# Editing a minibinder against a Zf-CGNR multi-domain protein, change by change

Target, Zf-CGNR multi-domain protein: MKNDVFIHNELRLDGNHLCLNFINTIFDRTVANPVSLILSKEDWIAWLLKVDLIKKNDLDQTEILFDLDEIVETRTILFTIFYGLSKKETISRGDLNLFEKLILKVQKATKLQADHGIPAEILQINNSNLNDYLLPIIKSGYELFLSGQIHRIKECGHCGWLYLDNSKNNSRKWCSMETCGSQIKAKRYYQNKKSQTASGQ

Starting binder, an 82-residue minibinder: LQRRVAFSPDGRLLYVAEVRDRNSVTVRTYERGRLISEFTYRFPDPDTEAEILSLQADGNTDYVRFKQGGERNLIEIRWTED

Predicted complex (target, then binder):
Amino acid sequence: MKNDVFIHNELRLDGNHLCLNFINTIFDRTVANPVSLILSKEDWIAWLLKVDLIKKNDLDQTEILFDLDEIVETRTILFTIFYGLSKKETISRGDLNLFEKLILKVQKATKLQADHGIPAEILQINNSNLNDYLLPIIKSGYELFLSGQIHRIKECGHCGWLYLDNSKNNSRKWCSMETCGSQIKAKRYYQNKKSQTASGQ
Amino acid sequence: LQRRVAFSPDGRLLYVAEVRDRNSVTVRTYERGRLISEFTYRFPDPDTEAEILSLQADGNTDYVRFKQGGERNLIEIRWTED
Repeated sequence: MKNDVFIHNELRLDGNHLCLNFINTIFDRTVANPVSLILSKEDWIAWLLKVDLIKKNDLDQTEILFDLDEIVETRTILFTIFYGLSKKETISRGDLNLFEKLILKVQKATKLQADHGIPAEILQINNSNLNDYLLPIIKSGYELFLSGQIHRIKECGHCGWLYLDNSKNNSRKWCSMETCGSQIKAKRYYQNKKSQTASGQ
Repeated sequence: LQRRVAFSPDGRLLYVAEVRDRNSVTVRTYERGRLISEFTYRFPDPDTEAEILSLQADGNTDYVRFKQGGERNLIEIRWTED
């Protein structure tokens, strides 16, 4: 019995967008039982630090609220929307209703300011509730949904992650050449080498 | 002592992931109590302890999540019969 072994940085941000990077906290989305990368408060904090939604100084280790089920549910709703968009599918009214409920949470937490005559929008986050950091993620998803860049949202052909293709010709096939692209190239090389060996004998 | 256990989805194989020597992770695979495969990944830095975050299995693949220092990584182990 032979093993092929691969190492992946689980905090990589290859979705090229905050909302897509959050959706990509599951690996590998092509299999029946994919691995969640967010299973604990500590996993959530590590991810929030990586995307710069919190700073190390914000981690005073006080009593902090955390609800894993809400994080998982939000991720599922966002995946359903952006997966459908990546396939150019019609999104069901039911799925849109769930997304609209998430957007409503963002709107309820939004305050307008006009300090010094300069209009601004402030997203009010309760630092004692780690789940409030879902709000900027949902907001980024709503902005992407309306952005006119939907044709650039793609599914990686290797791991099923969603990514925003920022290439000039909109021609990327993988979320990252360094990981998913390299694994496809290595697999193709190995198969070709076996075929050459068999045919040469 | 850091150990995680998972079954293959069909329940035929048992996977055991374990931190060894502070700086390595060993994954052992058992069928009906018999060891049939063993793989060890050694971290480059012997002075930084590893911690297994989870072990999960799907089909012919094991996923071991681990932390070493500030890094979080996923070991993907794919099997072939041959």

Every structure and every outcome below is a structure model's prediction, and none has been checked at the bench.

## 1. Ile75→Ala + Glu81→Pro

What is the net effect on binding when the starting design, our first current lead, takes these two changes? A large net loss in predicted binding, so the lead stays as it was. Ile75 sits in strand 7 of the binder and packs against the target's Ile7, while Glu81, in the closing loop, has no steady partner. The variant has no reliably placed interface to compare. Ala is much smaller than Ile, so lost hydrophobic cover over Ile7 is a plausible cause, though Pro81 may share the blame.

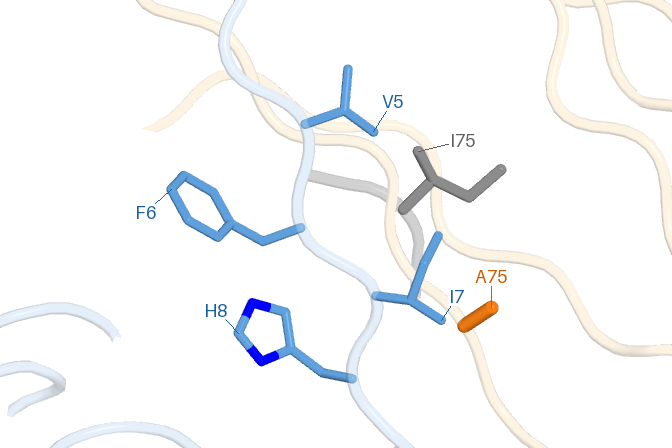
Ile75→Ala laid onto the earlier design's pose, near target residues Val5, Phe6, Ile7 and His8, with the old side chain gray, the new one orange and the target blue. The close-ups each come from a single predicted structure, whose polar contacts are dashed; the discussion ignores those that don't recur across predictions.

## 2. Glu31→Arg + Arg42→Glu

Is this variant a better binder than the current lead? No; the prediction puts the two about equal, and the lead is kept. Glu31 is in strand 3 and Arg42 in strand 4, and neither touches the target steadily before or after the change. Swapping the charges at both sites therefore leaves the modelled interface much as it was, which fits the flat result.

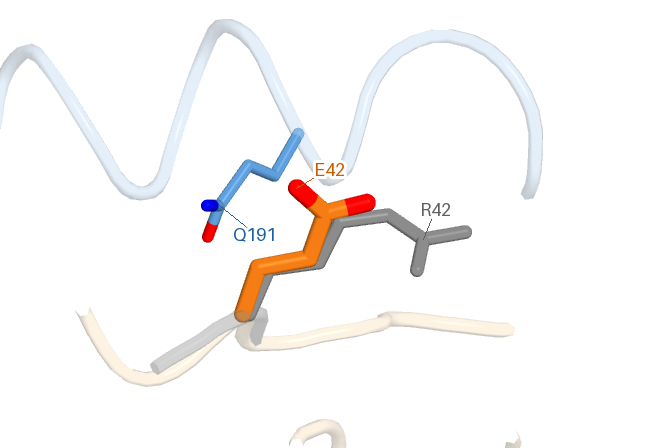
Arg42→Glu, with the old binder laid onto the new pose and the target's Gln191 drawn.

## 3. Tyr15→Phe + Arg42→Glu

Is this pair of changes an upgrade? Yes, a predicted upgrade, and both changes carry forward into the new current lead. Neither residue 15, in strand 2, nor residue 42 steadily contacts the target in either version. The one new contact is elsewhere: the binder's Arg72 now hydrogen-bonds to the backbone of the target's Glu42. That hardly explains the gain. Arg42→Glu brought no predicted benefit alongside Glu31→Arg, so Tyr15→Phe may matter here, but neither change was tested alone.

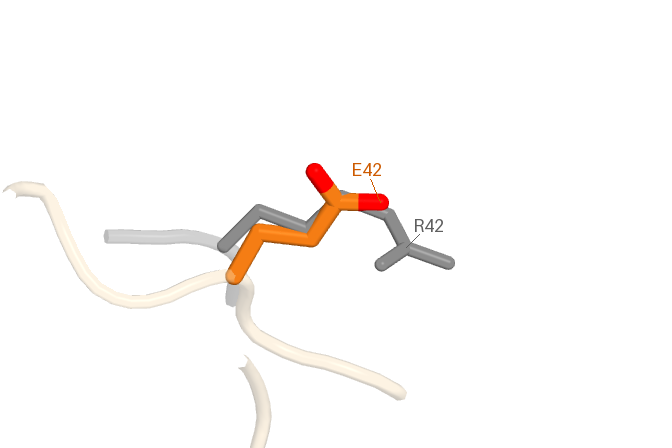
Arg42→Glu on the binder, with no target residue close enough to be drawn.

## 4. Leu74→Ile + Glu76→Asp

How does the binder compare with the current lead after these two changes in strand 7? It is predicted to bind far worse, and the lead stands. Leu74 pairs backbone to backbone with the target's His8 and packs against Phe27 and Val35. Glu76 pairs the same way with Phe6, and its side chain hydrogen-bonds to His8. The variant's pose is too uncertain to show which contacts survive. Asp is shorter than Glu, so it may not reach His8, but Ile74 could equally be at fault.

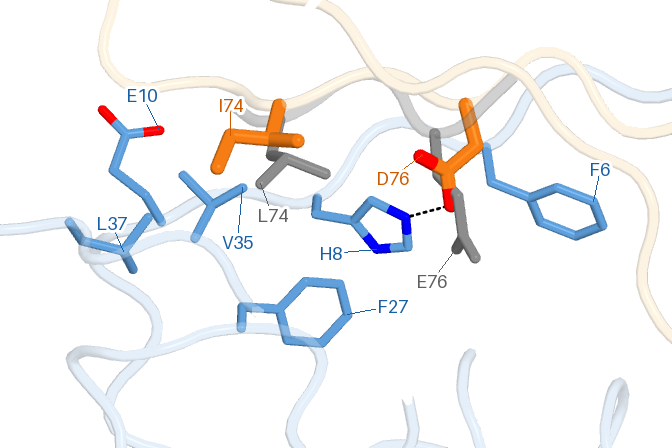
Leu74→Ile and Glu76→Asp beside target residues Phe6, His8, Glu10, Phe27, Val35 and Leu37.

## 5. Phe39→Met + Asp58→Glu

Could these changes give the binder a tighter hold on the target? No, the hold is predicted to be looser, and the lead is unchanged. Met39, in strand 4, still packs on the target's Val5, as Phe39 did. Glu58, in strand 5, still packs on Asn33 but loses the hydrogen bond that Asp58 made to it. That lost bond may contribute, as may the loss of an aromatic ring at position 39; the pair cannot be separated.

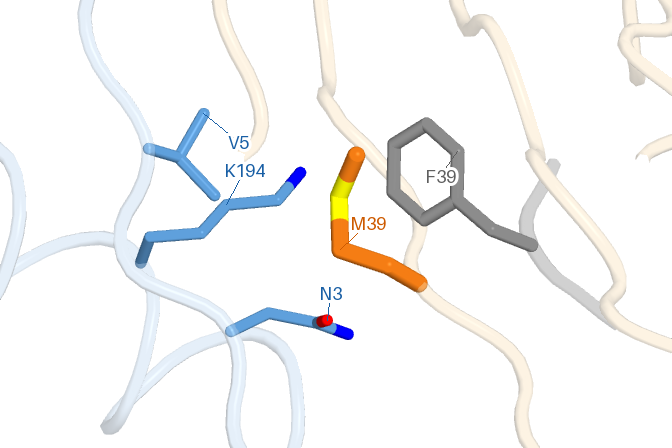
Phe39→Met near target residues Asn3, Val5 and Lys194.

## 6. Arg72→Tyr + Arg78→His

What is the net effect of replacing these two strand 7 arginines? A large net loss in computed binding, so both arginines stay. Tyr72 keeps the backbone pairing with the target's Glu10 and the packing on Glu10, Leu11 and Ala46. It gives up the salt bridge to Asp43 and the hydrogen bond to the backbone of the target's Glu42. His78 keeps its predecessor's pairing with Asp4 and packing on Phe6. The likeliest reason is that Tyr has no positive charge to offer the acidic Asp43.

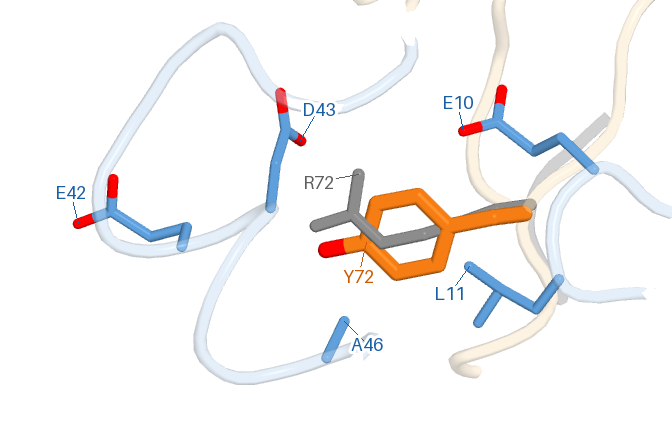
Arg72→Tyr beside target residues Glu10, Leu11, Glu42, Asp43 and Ala46.

## 7. Arg72→Phe + Glu76→Thr

Would you expect this variant to outbind the current lead? The model disagrees: it is predicted to bind far worse, and the lead holds. In the lead, Arg72 bridges to Asp43 and Glu76 hydrogen-bonds to His8. With both replaced, no trustworthy interface remains to read. Phe cannot form a salt bridge, which probably hurts, but the loss of Glu76 is mixed into the same result.

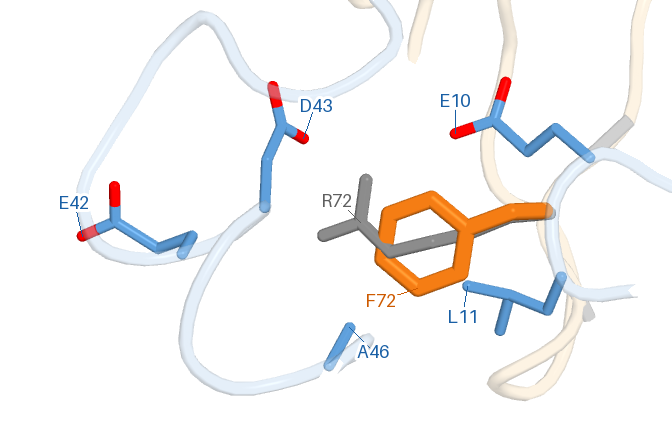
Arg72→Phe laid onto the earlier design's pose, near target residues Glu10, Leu11, Glu42, Asp43 and Ala46.

## 8. Ser37→Gln + Ser54→Trp

Is this an upgrade? No, a predicted downgrade, and the lead keeps both serines. On paper the contacts look richer. Gln37, in strand 4, still packs on the target's Met1 and adds a hydrogen bond to Asn3, while Trp54, in strand 5, packs on Leu39, which Ser54 only grazed. Arg72 does lose its hydrogen bond to the backbone of the target's Glu42, but overall the contacts don't account for the drop.

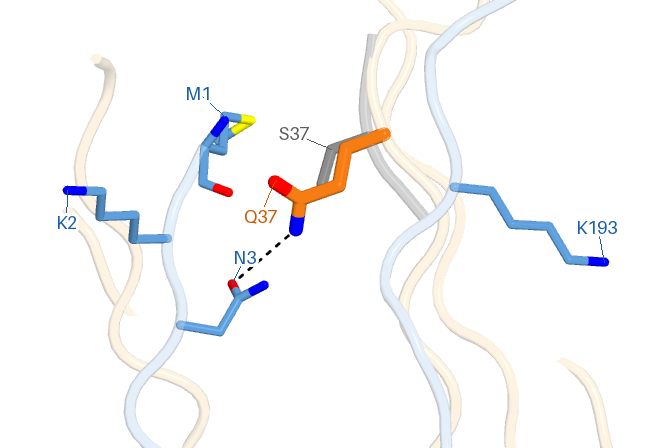
Ser37→Gln, with the old binder laid onto the new pose, near target residues Met1, Lys2, Asn3 and Lys193.

## 9. Arg72→Ile + Glu81→Asp

With these changes made, how does the binder measure up to the current lead? It is expected to bind far worse, and the lead remains. Glu81 makes only a glancing contact with the target's Met1, whereas Arg72 bridges to Asp43 and packs on Glu10, Leu11 and Ala46. The variant's placement is too unsure to compare contacts. Ile is greasy and uncharged, so it cannot replace the salt bridge, a probable reason for the loss.

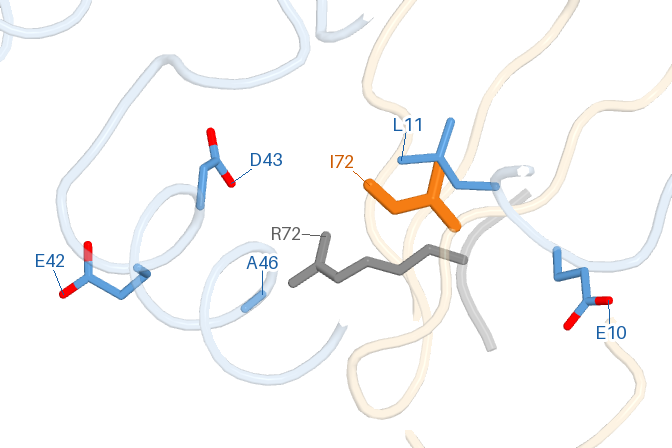
Arg72→Ile beside target residues Glu10, Leu11, Glu42, Asp43 and Ala46.

## 10. Leu74→Val + Arg78→Ser

Could this pair tighten the grip? No, the modelled grip is much looser, and the lead is retained. Val74 keeps the backbone pairing with the target's His8 and the packing on Phe27, but trades Val35 for Glu10. Ser78 keeps its backbone pairing with Asp4 and loses the packing on Phe6. Ser is much shorter than Arg, so an uncovered Phe6 may be part of the cost.

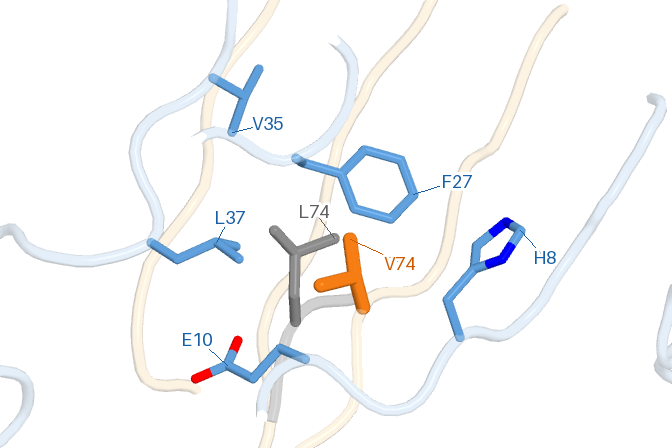
Leu74→Val near target residues His8, Glu10, Phe27, Val35 and Leu37.

## 11. Arg72→Lys + Thr80→Tyr

What is the net effect when Arg72 becomes Lys, keeping its positive charge, and Thr80 becomes Tyr? A large net loss in predicted binding; the lead is untouched. Thr80 sits near the end of strand 7, where its backbone pairs with the target's Lys2. The variant gives no dependable pose, so the cause stays open. If Lys72 is responsible, charge alone is not enough at this position, but Tyr80 could also be to blame.

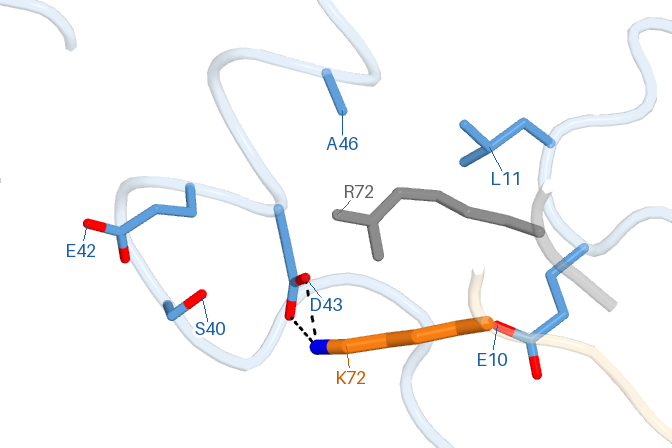
Arg72→Lys beside target residues Glu10, Leu11, Ser40, Glu42, Asp43 and Ala46.

## 12. Ser37→Tyr + Arg78→Tyr

Do two tyrosines make a better binder than the current lead? No; the variant is predicted to bind worse, and the lead survives. Tyr37 packs on the target's Asn3 instead of Met1. Tyr78 keeps the backbone pairing with Asp4 but no longer packs on Phe6. Arg72 gains a salt bridge with Glu10, evidently without making up the difference. The lost cover on Phe6 is a reasonable suspect.

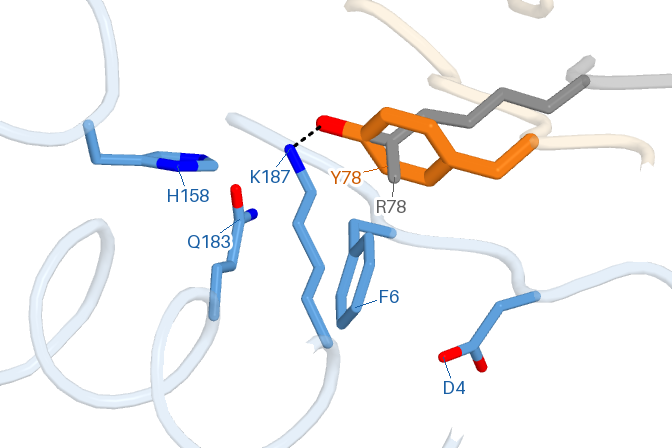
Arg78→Tyr near target residues Asp4, Phe6, His158, Gln183 and Lys187.

## 13. Phe39→Leu + Asn73→His

An upgrade, perhaps? No, a downgrade by prediction, so the lead stays put. Phe39 packs firmly on the target's Val5; Leu39 merely brushes Val5 and Asn3. In strand 7, Asn73 packs on Ile7, while His73 only skims His8 and Glu10. Leu is smaller than Phe and has no ring, so thinner cover over Val5 is a plausible cause, with the change at position 73 adding to the doubt.

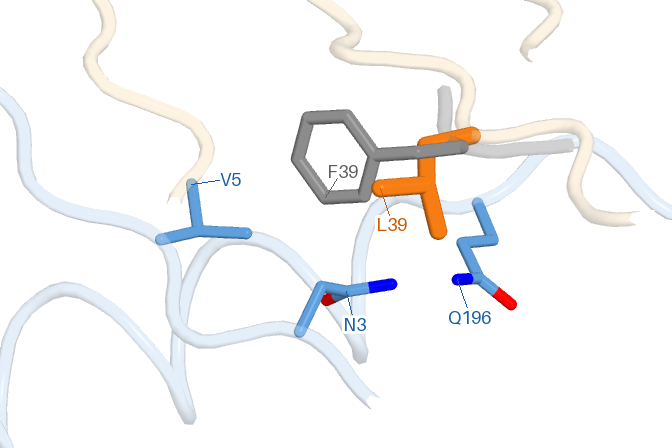
Phe39→Leu, with the old binder laid onto the new pose, near target residues Asn3, Val5 and Gln196.

## 14. Thr29→Met + Leu74→Ile

How does this variant compare with the current lead? It is predicted to bind far worse, and the lead is kept. Thr29, in strand 3, packs on the target's Met1, and Leu74 packs on Phe27 and Val35 while pairing with His8. No reliable pose comes back for the variant. Ile74 has now appeared in two variants with large predicted losses, with a different partner each time, which raises suspicion without proving it.

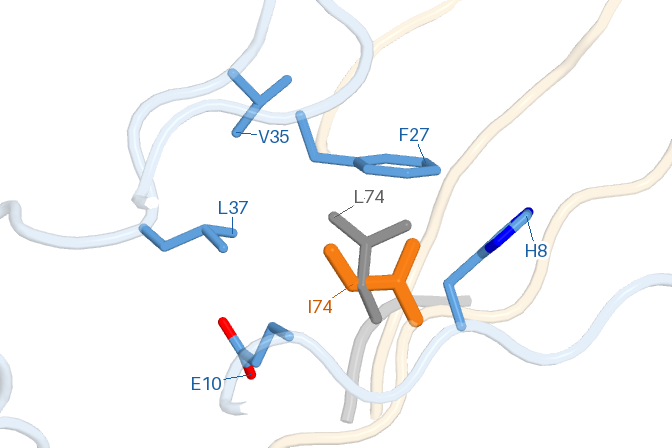
Leu74→Ile beside target residues His8, Glu10, Phe27, Val35 and Leu37.

## 15. Phe66→Val + Gly70→Asp

Could these changes give a tighter hold? Yes, a tighter hold is predicted, and both carry forward, joining Phe15 and Glu42 in the new current lead. Residue 66, in strand 6, has no steady target contact before or after. Gly70, in a loop, had none either, but Asp70 forms a salt bridge with the target's Lys56. Opposite charges attract, so this new bridge is the likely source of the gain, although Val66 was not tested separately.

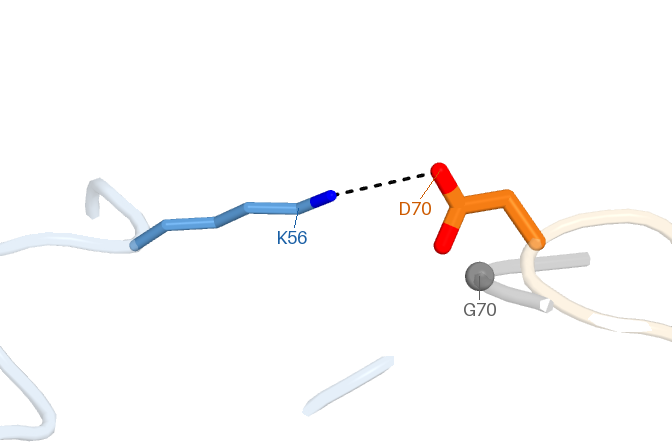
Gly70→Asp, with the old binder laid onto the new pose, near the target's Lys56.

## 16. Glu31→Leu + Tyr41→Leu

What is the net effect of these two leucines? No net effect is predicted, and the lead does not change. Leu31 packs on the target's Met1, which Glu31 only grazed. Leu41, in strand 4, leaves Ile7 and packs on Ala198, while the backbone of the binder's Glu42 now pairs with the target's Gln196 and Ala198. The new contacts may simply offset the lost packing on Ile7.

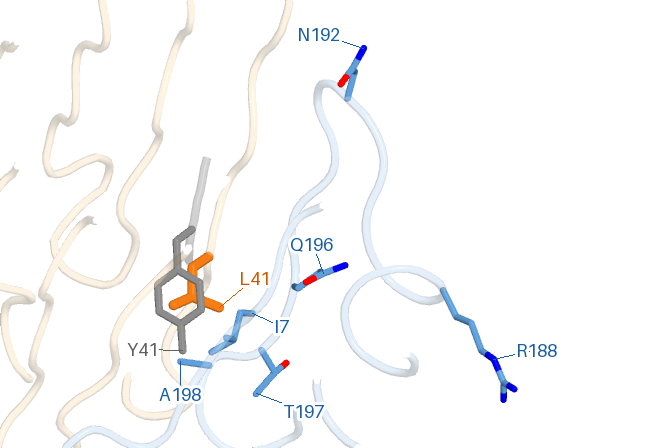
Tyr41→Leu near target residues Ile7, Arg188, Asn192, Gln196, Thr197 and Ala198.

## 17. Asp58→Glu + Glu81→Met

Is this variant the better binder? No, the two come out about equal by prediction, and the lead is retained. Glu58 still packs on the target's Val31 and Asn33 and hydrogen-bonds to Asn33, while its hydrogen bond to the target's backbone shifts from Asn33 to Ala32. Met81 packs on Met1, where Glu81 barely reached. Asp and Glu carry the same charge, and here the longer one still finds hydrogen bonds, which fits the level result.

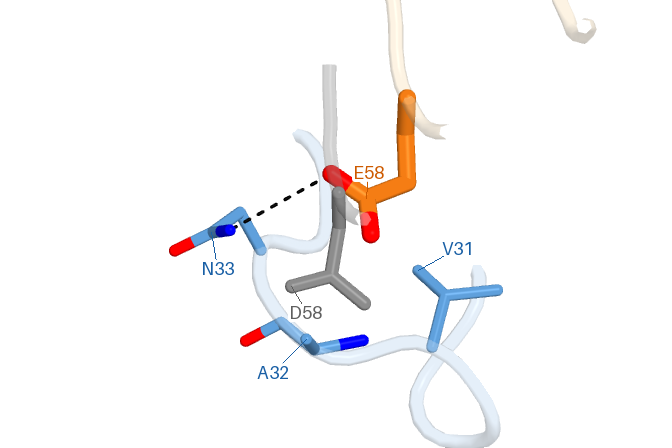
Asp58→Glu beside target residues Val31, Ala32 and Asn33.

## The best design

The overall best carries Tyr15→Phe, Arg42→Glu, Phe66→Val and Gly70→Asp, and is predicted to bind far better than the starting design.

Final binder: LQRRVAFSPDGRLLFVAEVRDRNSVTVRTYERGRLISEFTYEFPDPDTEAEILSLQADGNTDYVRVKQGDERNLIEIRWTED

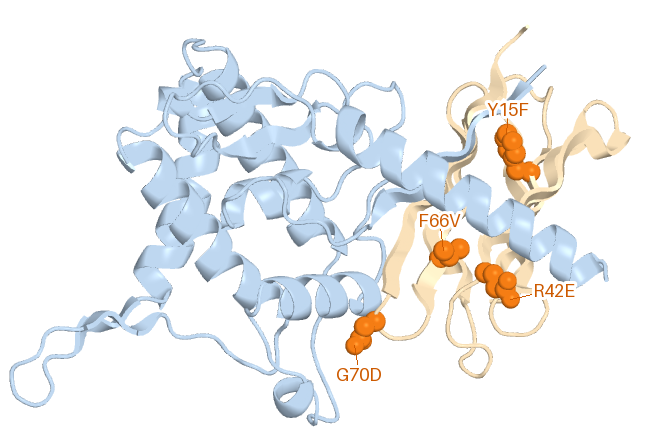
The whole final complex, with the target pale blue, the binder pale orange and the side chains that differ from the start shown as orange spheres.

## What this target wants from a binder

The predictions favor a binder whose strand 7 lies along the target's residues 2 to 10, pairing backbone to backbone. Along that strand, Arg72 looks most demanding: Tyr, Phe, Ile and Lys all came with large predicted losses, though always beside a second change. The safest reading is to keep Arg there, facing Glu10 and Asp43. Leu74 also looks worth keeping, since Ile and Val both fared badly in company. Ile75 suits greasy Ile7, and Glu76 suits His8, with the same caveat. At position 78, a side chain that covers Phe6 seems useful, as Arg does; Ser and Tyr lost that cover.

In strand 4, the predictions favor Phe39 over Met or Leu against Val5, and a small Ser37 over Gln or Tyr, again with other changes alongside. Position 41 tolerated Leu beside a second change. In strand 5, an acid at position 58 suits Asn33; Glu held level in one pairing and lost in another, so Asp is the safer choice. In the loop at position 70, an acid that can reach Lys56 is favored.

The predictions advise against replacing Arg72, even with Lys, and against thinning the hydrophobic cover over Val5, Phe6 and Ile7 without new contacts to make up for it. Nor do extra contacts guarantee a better predicted outcome, as the Gln37 and Trp54 pair shows. The predicted gain that came with Phe15 and Glu42 is a reminder that helpful changes can lie away from the interface, for reasons the contacts don't reveal.